# Side-chain replacements in a minibinder against Skp

Skp is a bacterial periplasmic chaperone that shields unfolded outer membrane proteins. The site considered here is an extended, mainly helical surface that mixes hydrophobic and charged side chains. The binder has 65 residues, forming two helices joined by a loop.

Target sequence: MKKIGVLTVIMILTTAMAVAQKYAFVDSEYIRKNIPAFTTAQEQLDNLSEQWEKEVADGYAVVEQIYKAYQNEAVLLSQDMKTKREEAVIAKEQEMKELQNKYFGMEGELFKKREELVKPIQDEILKAIKDIAVEGSYAVIFDTAAGGNILFANPKYDISDQVLEKLGYNN

Starting binder: MDLRRELKKFFKKKIKLMKAYIRLSNGPFFNGELYEDTERKIKKYDESYERLYNKFAKFIREEAQ

Here is the predicted structure of the unmutated complex.
């Protein structure tokens, strides 16, 4: 009688201890590299940023030109002409401040373009991961590319190729 | 101090910061802290730029006097 009660308690405890949480890994860098639209989007962002950076740099070169010309000629100018020349420098600097903020400010053109091109792809990857997690009853899925403290991820539990397949890409 | 050179330094730092944000935000991990940190730094650069711009404008107007 007491031996049966102890065995029942032991079996309950050992059964509870045998329940393991299901987990997996993804390599988000590997996934992104295997999505051509992501690579294209990144190249477009890099090209736009280079173009806009050059445009702003060229505009600041014009400010330098106007300012240097004023400095070299100021001794020959009337007070009225000095004021006009200095206001031209100040106005061009303000124009360049506004332009660089348009391109590179928070919620500027570069930020907006990234939201347009990259965010939809990121949302699709995350959805695929979540769908796999629900369908497979995963408790957690870790990203090995996130730069965390994952020192080892057994490839047996890496589901990156399943994510790509769900998105419609062959690996 | 070359006020023109300092203005360009803040502009270049801002561009580098935004380009770095764009690259880091491309991962699927949570980016809320990255965005807020970037916004705080951008605001600080914009405030510093504005102060220096006003100092430059004052300096150049006094130069005309």
């Amino acid at each position: 009688m007491k031996k049966i009660g102890v065995l029942t308690v032991i079996m309950i405890l050992t059964t509870a201890m045998a329940v393991a949480q299901k987990y997996a890994f993804v390599d988000s860098e590997y996934i992104r590299k295997n999505i051509p639209a992501f690579t294209t989007a990144q190249e477009q962002l890099d090209n736009l940023s280079e173009q806009w950076e050059k445009e702003v740099a060229d505009g600041y070169a014009v400010v330098e030109q106007i300012y240097k010309a004023y400095q070299n000629e100021a001794v020959l100018l009337s007070q009225d002409m000095k004021t006009k020349r200095e206001e031209a420098v100040i106005a061009k600097e303000q124009e360049m401040k506004e332009l660089q903020n348009k391109y590179f400010g928070m919620e500027g053109e570069l930020f907006k373009k990234r939201e347009e091109l990259v965010k939809p792809i990121q949302d699709e990857i995350l959805k695929a991961i979540k769908d796999i997690a629900v369908e497979g009853s995963y408790a957690v899925i870790f990203d090995t590319a996130a730069g965390g403290n994952i020192l080892f991820a057994n490839p047996k539990y890496d589901i990156s190729d399943q994510v790509l397949e769900k998105l419609g890409y062959n690996n | 101090m070359d006020l023109r050179r300092e203005l360009k330094k803040f502009f270049k730092k801002k561009i580098k910061l935004m380009k770095a944000y764009i690259r880091l935000s491309n991962g699927p991990f949570f980016n809320g802290e990255l965005y807020e940190d970037t916004e705080r730094k951008i605001k600080k650069y914009d405030e510093s730029y504005e102060r220096l711009y006003n100092k430059f404008a004052k300096f150049i107007r006094e130069e005309a006097q």

All structures are computed, and each reported effect rests on a model's assessment of the interface rather than on measurement. Each design is compared with the best so far, the working design, which is initially the starting binder. Replacements always refer to the binder, and their contact partners belong to Skp.

## 1. G27A and Y53F

In the binder's loop, Gly27 grazes Skp's Arg32 and Gln122, while Tyr53 in helix 2 lies against Ile90, Glu93 and Gln94. The pair reduces predicted binding. Ala27 gains a backbone hydrogen bond to Gln122, but Phe53 loses Ile90, and binder Tyr35 leaves Met106 and Phe111. The lost packing may matter, though neither replacement is isolated.

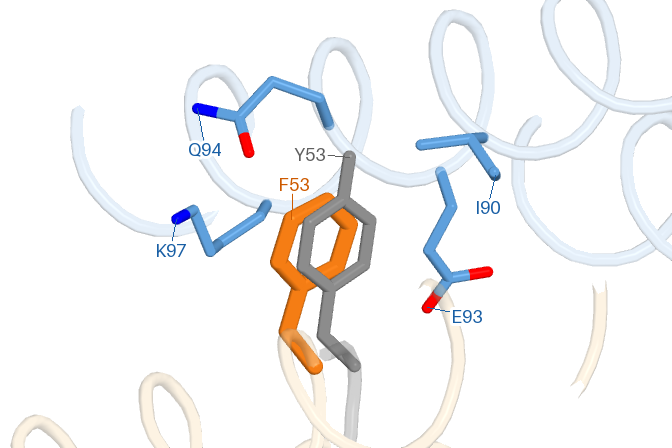
Y53F beside Skp's Ile90, Glu93 and Gln94, with the old side chain gray, the new one orange and target residues blue. Dashes in these pictures mark polar contacts in a single prediction; the text follows the consensus of the predictions, so the two can differ.

## 2. I22D and A57V

Binder Ile22, in helix 1, contacts Leu110 and Arg114; Ala57, in helix 2, touches Ile90. Predicted binding is sharply reduced. Val57 retains its partner and Asp22 forms a salt bridge with Arg114, but placing a carboxylate against leucine may cost more than the bridge returns.

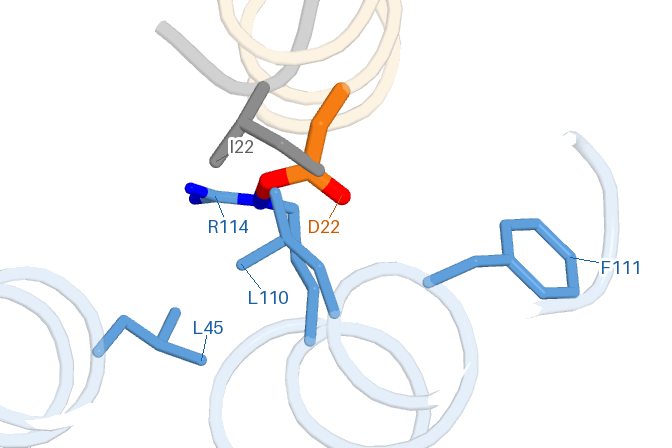
I22D with Skp's Leu110, Phe111 and Arg114.

## 3. M18I and I60H

Binder Met18, in helix 1, rests on Phe104 and Met106, and Ile60, in helix 2, on Tyr67, Glu86 and Ile90. A large reduction in predicted binding follows. Ile18 trades Met106 for Phe111, while His60 hydrogen-bonds to Glu86 but loses Tyr67. Either could disturb the hydrophobic fit.

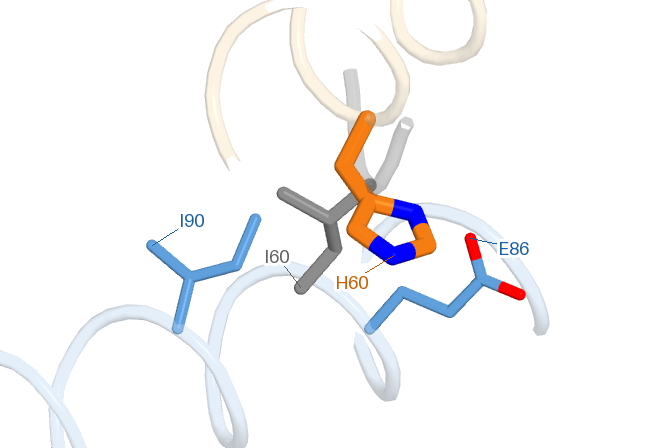
I60H near Skp's Glu86 and Ile90, with the old binder laid onto the new pose.

## 4. F11T

Phe11, in binder helix 1, lies against Skp's Val56, Tyr60 and Gln100. Threonine improves predicted binding and enters the working design. It gives up Val56 but hydrogen-bonds to Tyr60, and binder Leu7 and Lys8 gain packing. A smaller polar group may let the helix settle better.

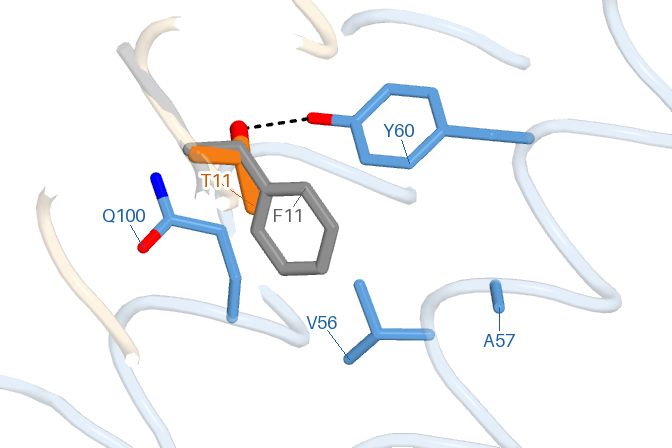
F11T among Skp's Val56, Tyr60 and Gln100.

## 5. K19R and I42M

The binder's Lys19 forms a salt bridge from helix 1 to Glu53, and its Ile42 meets Met106 from helix 2. Predicted binding is improved, and both replacements are kept. Each preserves its contact, while binder Met18 adds Phe111. Fuller packing may contribute, but the credit cannot be divided.

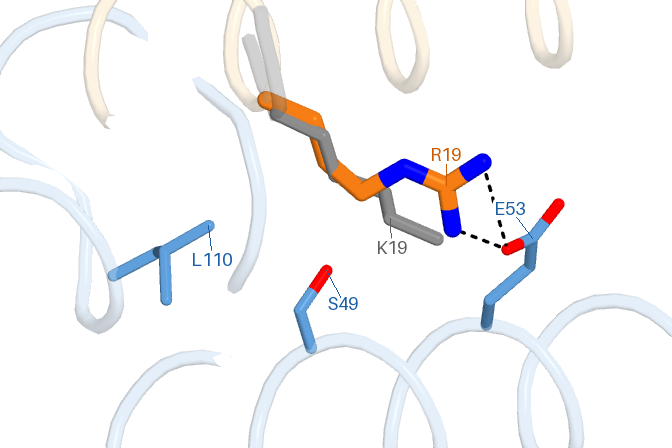
K19R with Skp's Ser49, Glu53 and Leu110.

## 6. S25L

Binder Ser25 ends helix 1, hydrogen-bonding to Arg114 through both side chain and backbone, and to Gln122 through its backbone. With leucine, predicted binding is reduced. Leu25 lies against Phe111 and Arg114 and keeps the backbone bonds, so the missing hydroxyl or added bulk is the likely cost.

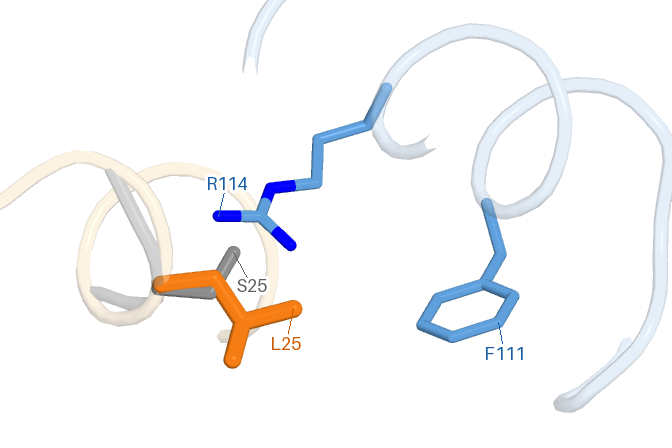
S25L beside Skp's Phe111 and Arg114.

## 7. R4M and S25Y

Early in helix 1, binder Arg4 pairs with Glu64 and touches Tyr67; Ser25 holds Arg114 and Gln122. This combination reduces predicted binding. Met4 contacts only Val63, and Tyr25 keeps only its backbone bond to Arg114. Both surrender polar interactions, so either may be responsible.

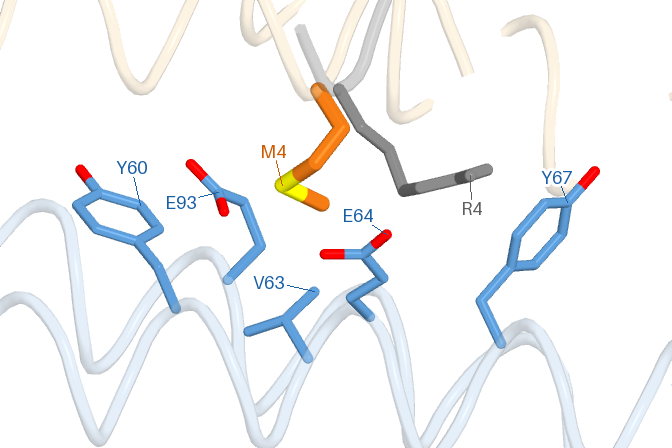
R4M near Skp's Val63, Glu64 and Tyr67.

## 8. I60V

Binder Ile60 sits among Tyr67, Glu86 and Ile90. Shortening it leaves predicted binding essentially unchanged, and the working design stands. Valine reaches all three partners, suggesting that the extra carbon is dispensable.

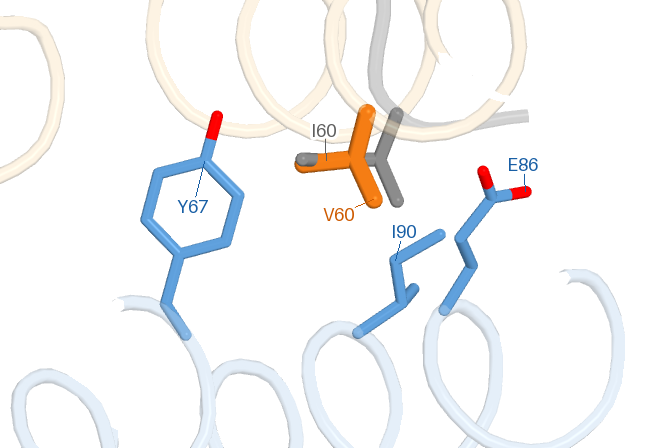
I60V among Skp's Tyr67, Glu86 and Ile90.

## 9. E63G

Near the end of binder helix 2, Glu63 only brushes Tyr67 and Glu86. Predicted binding is about the same with glycine, which is not adopted. Gly63 makes no persistent contact, consistent with a peripheral position.

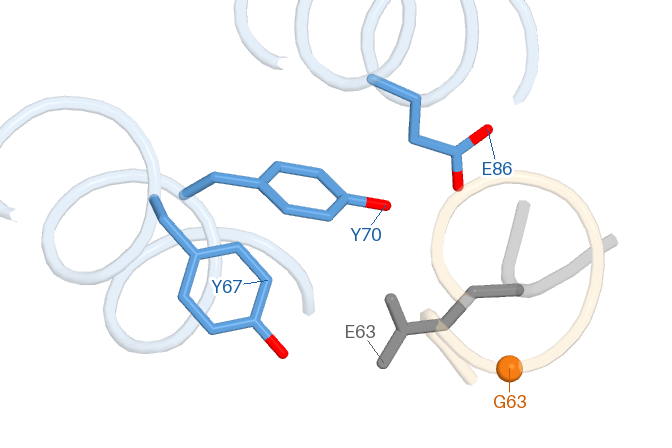
E63G near Skp's Tyr67, Tyr70 and Glu86.

## 10. M18E and I60V

Binder Met18 now contacts Phe104, Met106, Leu110 and Phe111, while Ile60 meets Tyr67, Glu86 and Ile90. Predicted binding is greatly reduced, and the model cannot place the binder reliably. Because I60V alone is neutral, the likely cause is the charge that Glu18 would bring into a hydrophobic patch.

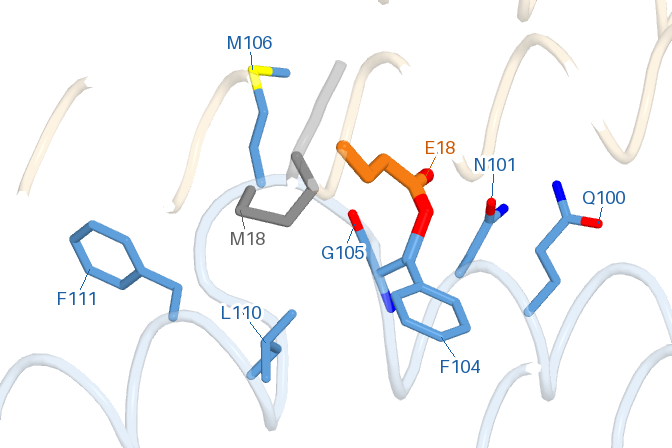
M18E with Skp's Phe104, Met106, Leu110 and Phe111.

## 11. A57V

Binder Ala57, which touches Ile90, is now replaced alone. Predicted binding is effectively unchanged, so alanine stays. Valine keeps the same partner, and its tolerance here points to I22D as the main liability in design 2.

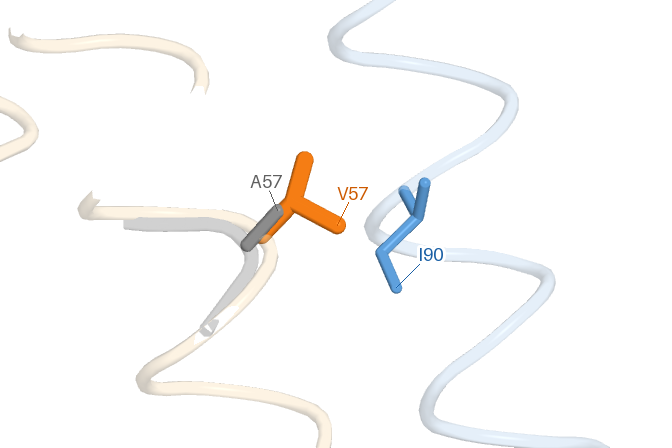
A57V against Skp's Ile90.

## 12. G27E and I60V

In the working design, Gly27 makes a backbone hydrogen bond to Arg32, and Ile60 contacts Tyr67, Glu86 and Ile90. Together the replacements improve predicted binding, and both are carried forward. Val60 keeps its partners, Glu27 bonds through its backbone to Gln122, and binder Pro28 and Ile22 gain Ile31 and Leu45, respectively. With I60V neutral alone, G27E probably drives the gain, perhaps by reseating the loop. The Gln122 bond is an insufficient explanation, since Ala27 also makes it.

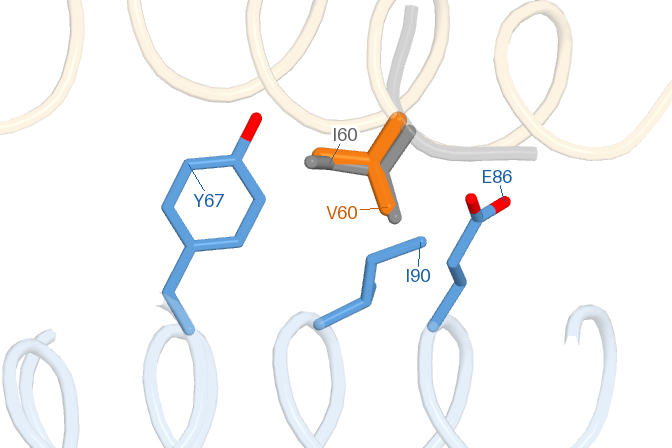
I60V beside Skp's Tyr67, Glu86 and Ile90.

## 13. Y21R and F56W

Binder Tyr21, in helix 1, lies on Phe111, and Phe56, in helix 2, on Val89 and Glu93. Predicted binding is strongly reduced. Arg21 adds a hydrogen bond to the Met106 backbone and Trp56 adds Tyr67, but binder Lys14 loses Gln100. Charge beside the hydrophobic patch or the larger ring could be unsettling the fit.

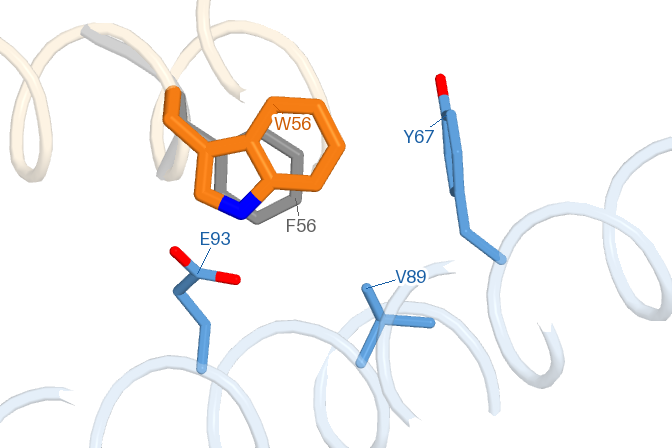
F56W with Skp's Tyr67, Val89 and Glu93.

## 14. N26W and M42W

The binder's loop residue Asn26 hydrogen-bonds to Skp's Gln42 and Phe38 backbone, and binder Met42 touches Met106. Two tryptophans reduce predicted binding substantially. Trp26 reaches Arg32 and Gln122 but loses the Phe38 bond; Trp42 spreads across Asn101, Phe104, Gly105 and Met106. Binder Met18 loses Leu110, hinting that the bulk displaces existing packing.

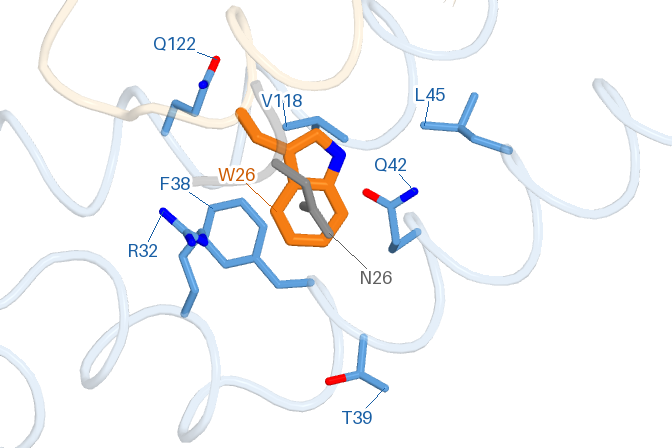
N26W among Skp's Arg32, Phe38, Gln42 and Gln122.

## 15. I22A and D46E

Binder Ile22 spans Leu45, Leu110 and Arg114, whereas Asp46, in helix 2, scarcely reaches Asn101. The result is reduced predicted binding. Glu46 remains marginal, and Ala22 packs only against Leu110, despite a new backbone bond to Skp's Gln42. Binder Ser25 also releases Arg114. Lost hydrophobic volume at position 22 is the likelier cause.

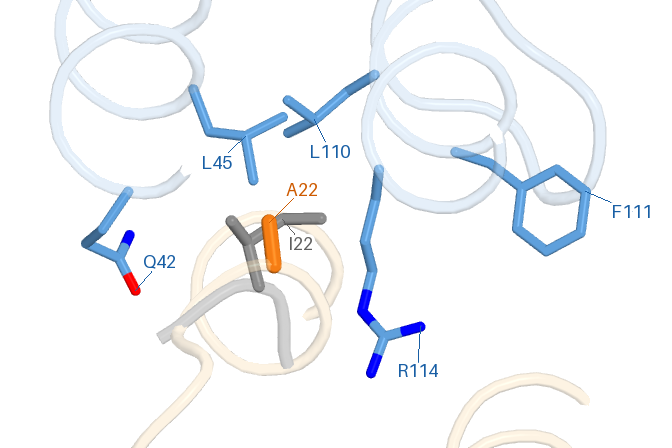
I22A near Skp's Leu45, Leu110 and Arg114.

## 16. M18G

Binder Met18 covers Phe104, Met106, Leu110 and Phe111. Removing its side chain reduces predicted binding. Glycine only skims the last two, though binder Thr38 and Met42 now reach Phe111. An underfilled patch appears less costly than a charged one.

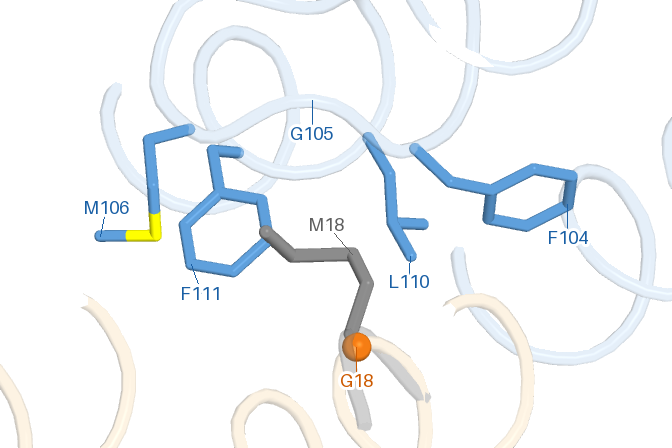
M18G facing Skp's Phe104, Met106, Leu110 and Phe111.

## 17. Y35L

Tyr35, in binder helix 2, rests against Met106 and Phe111. Predicted binding is greatly reduced by leucine. Leu35 makes no lasting contact, and binder Met18 and Ile22 lose Leu110 and Leu45, respectively. The aromatic ring probably provides reach and supports neighboring packing.

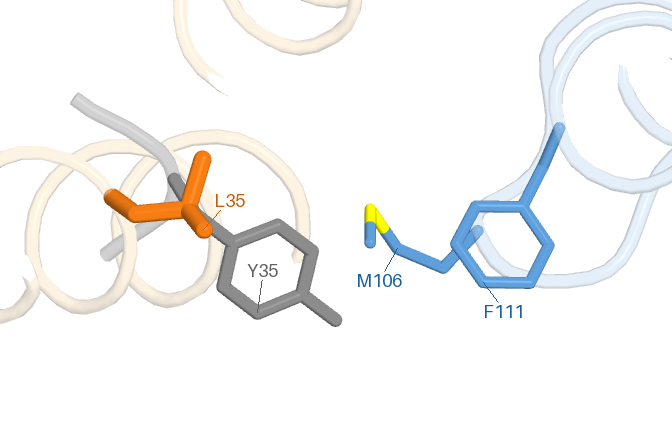
Y35L beside Skp's Met106 and Phe111.

## The final design

Design 12 is the best overall, carrying F11T, K19R, G27E, I42M and I60V. Its interface is modelled with confidence, and its predicted binding is greatly improved over the start.

Final binder: MDLRRELKKFTKKKIKLMRAYIRLSNEPFFNGELYEDTERKMKKYDESYERLYNKFAKFVREEAQ

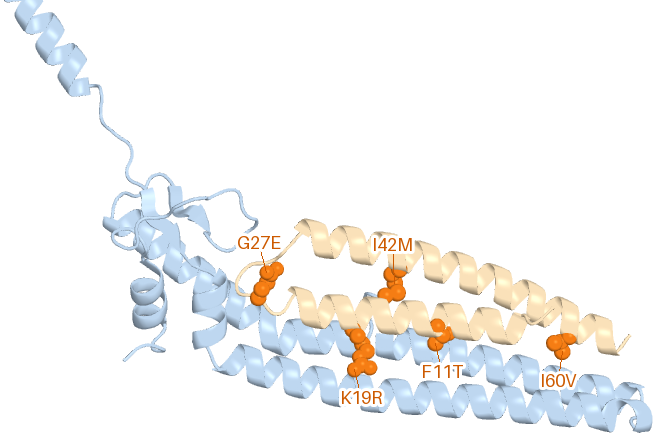
The final complex, with Skp pale blue, the binder pale orange and side chains that differ from the start as orange spheres.

## What Skp asks of a binder

The predictions favor uncharged, well-fitted cover for Skp's Phe104, Met106, Leu110 and Phe111, supplied by binder Met18, Ile22 and Tyr35, with Tyr21 and Met42 alongside. Polar groups suit the flanks: binder Thr11 at Skp's Tyr60, Arg19 at Glu53, and a small Ser25 at Arg114. Glutamate is favored at loop position 27, with valine at 60. Along helix 2, either alanine or valine serves at 57 and either isoleucine or valine at 60, while position 63 appears to matter little.

The predictions disfavor acidic or very small residues at binder positions 18 and 22, bulk at 25, and leucine at 35. Tryptophan at 26, 42 or 56 and arginine at 21 are suspect, although tested only in pairs. Added contacts do not by themselves improve predicted binding, particularly when existing hydrophobic packing is lost.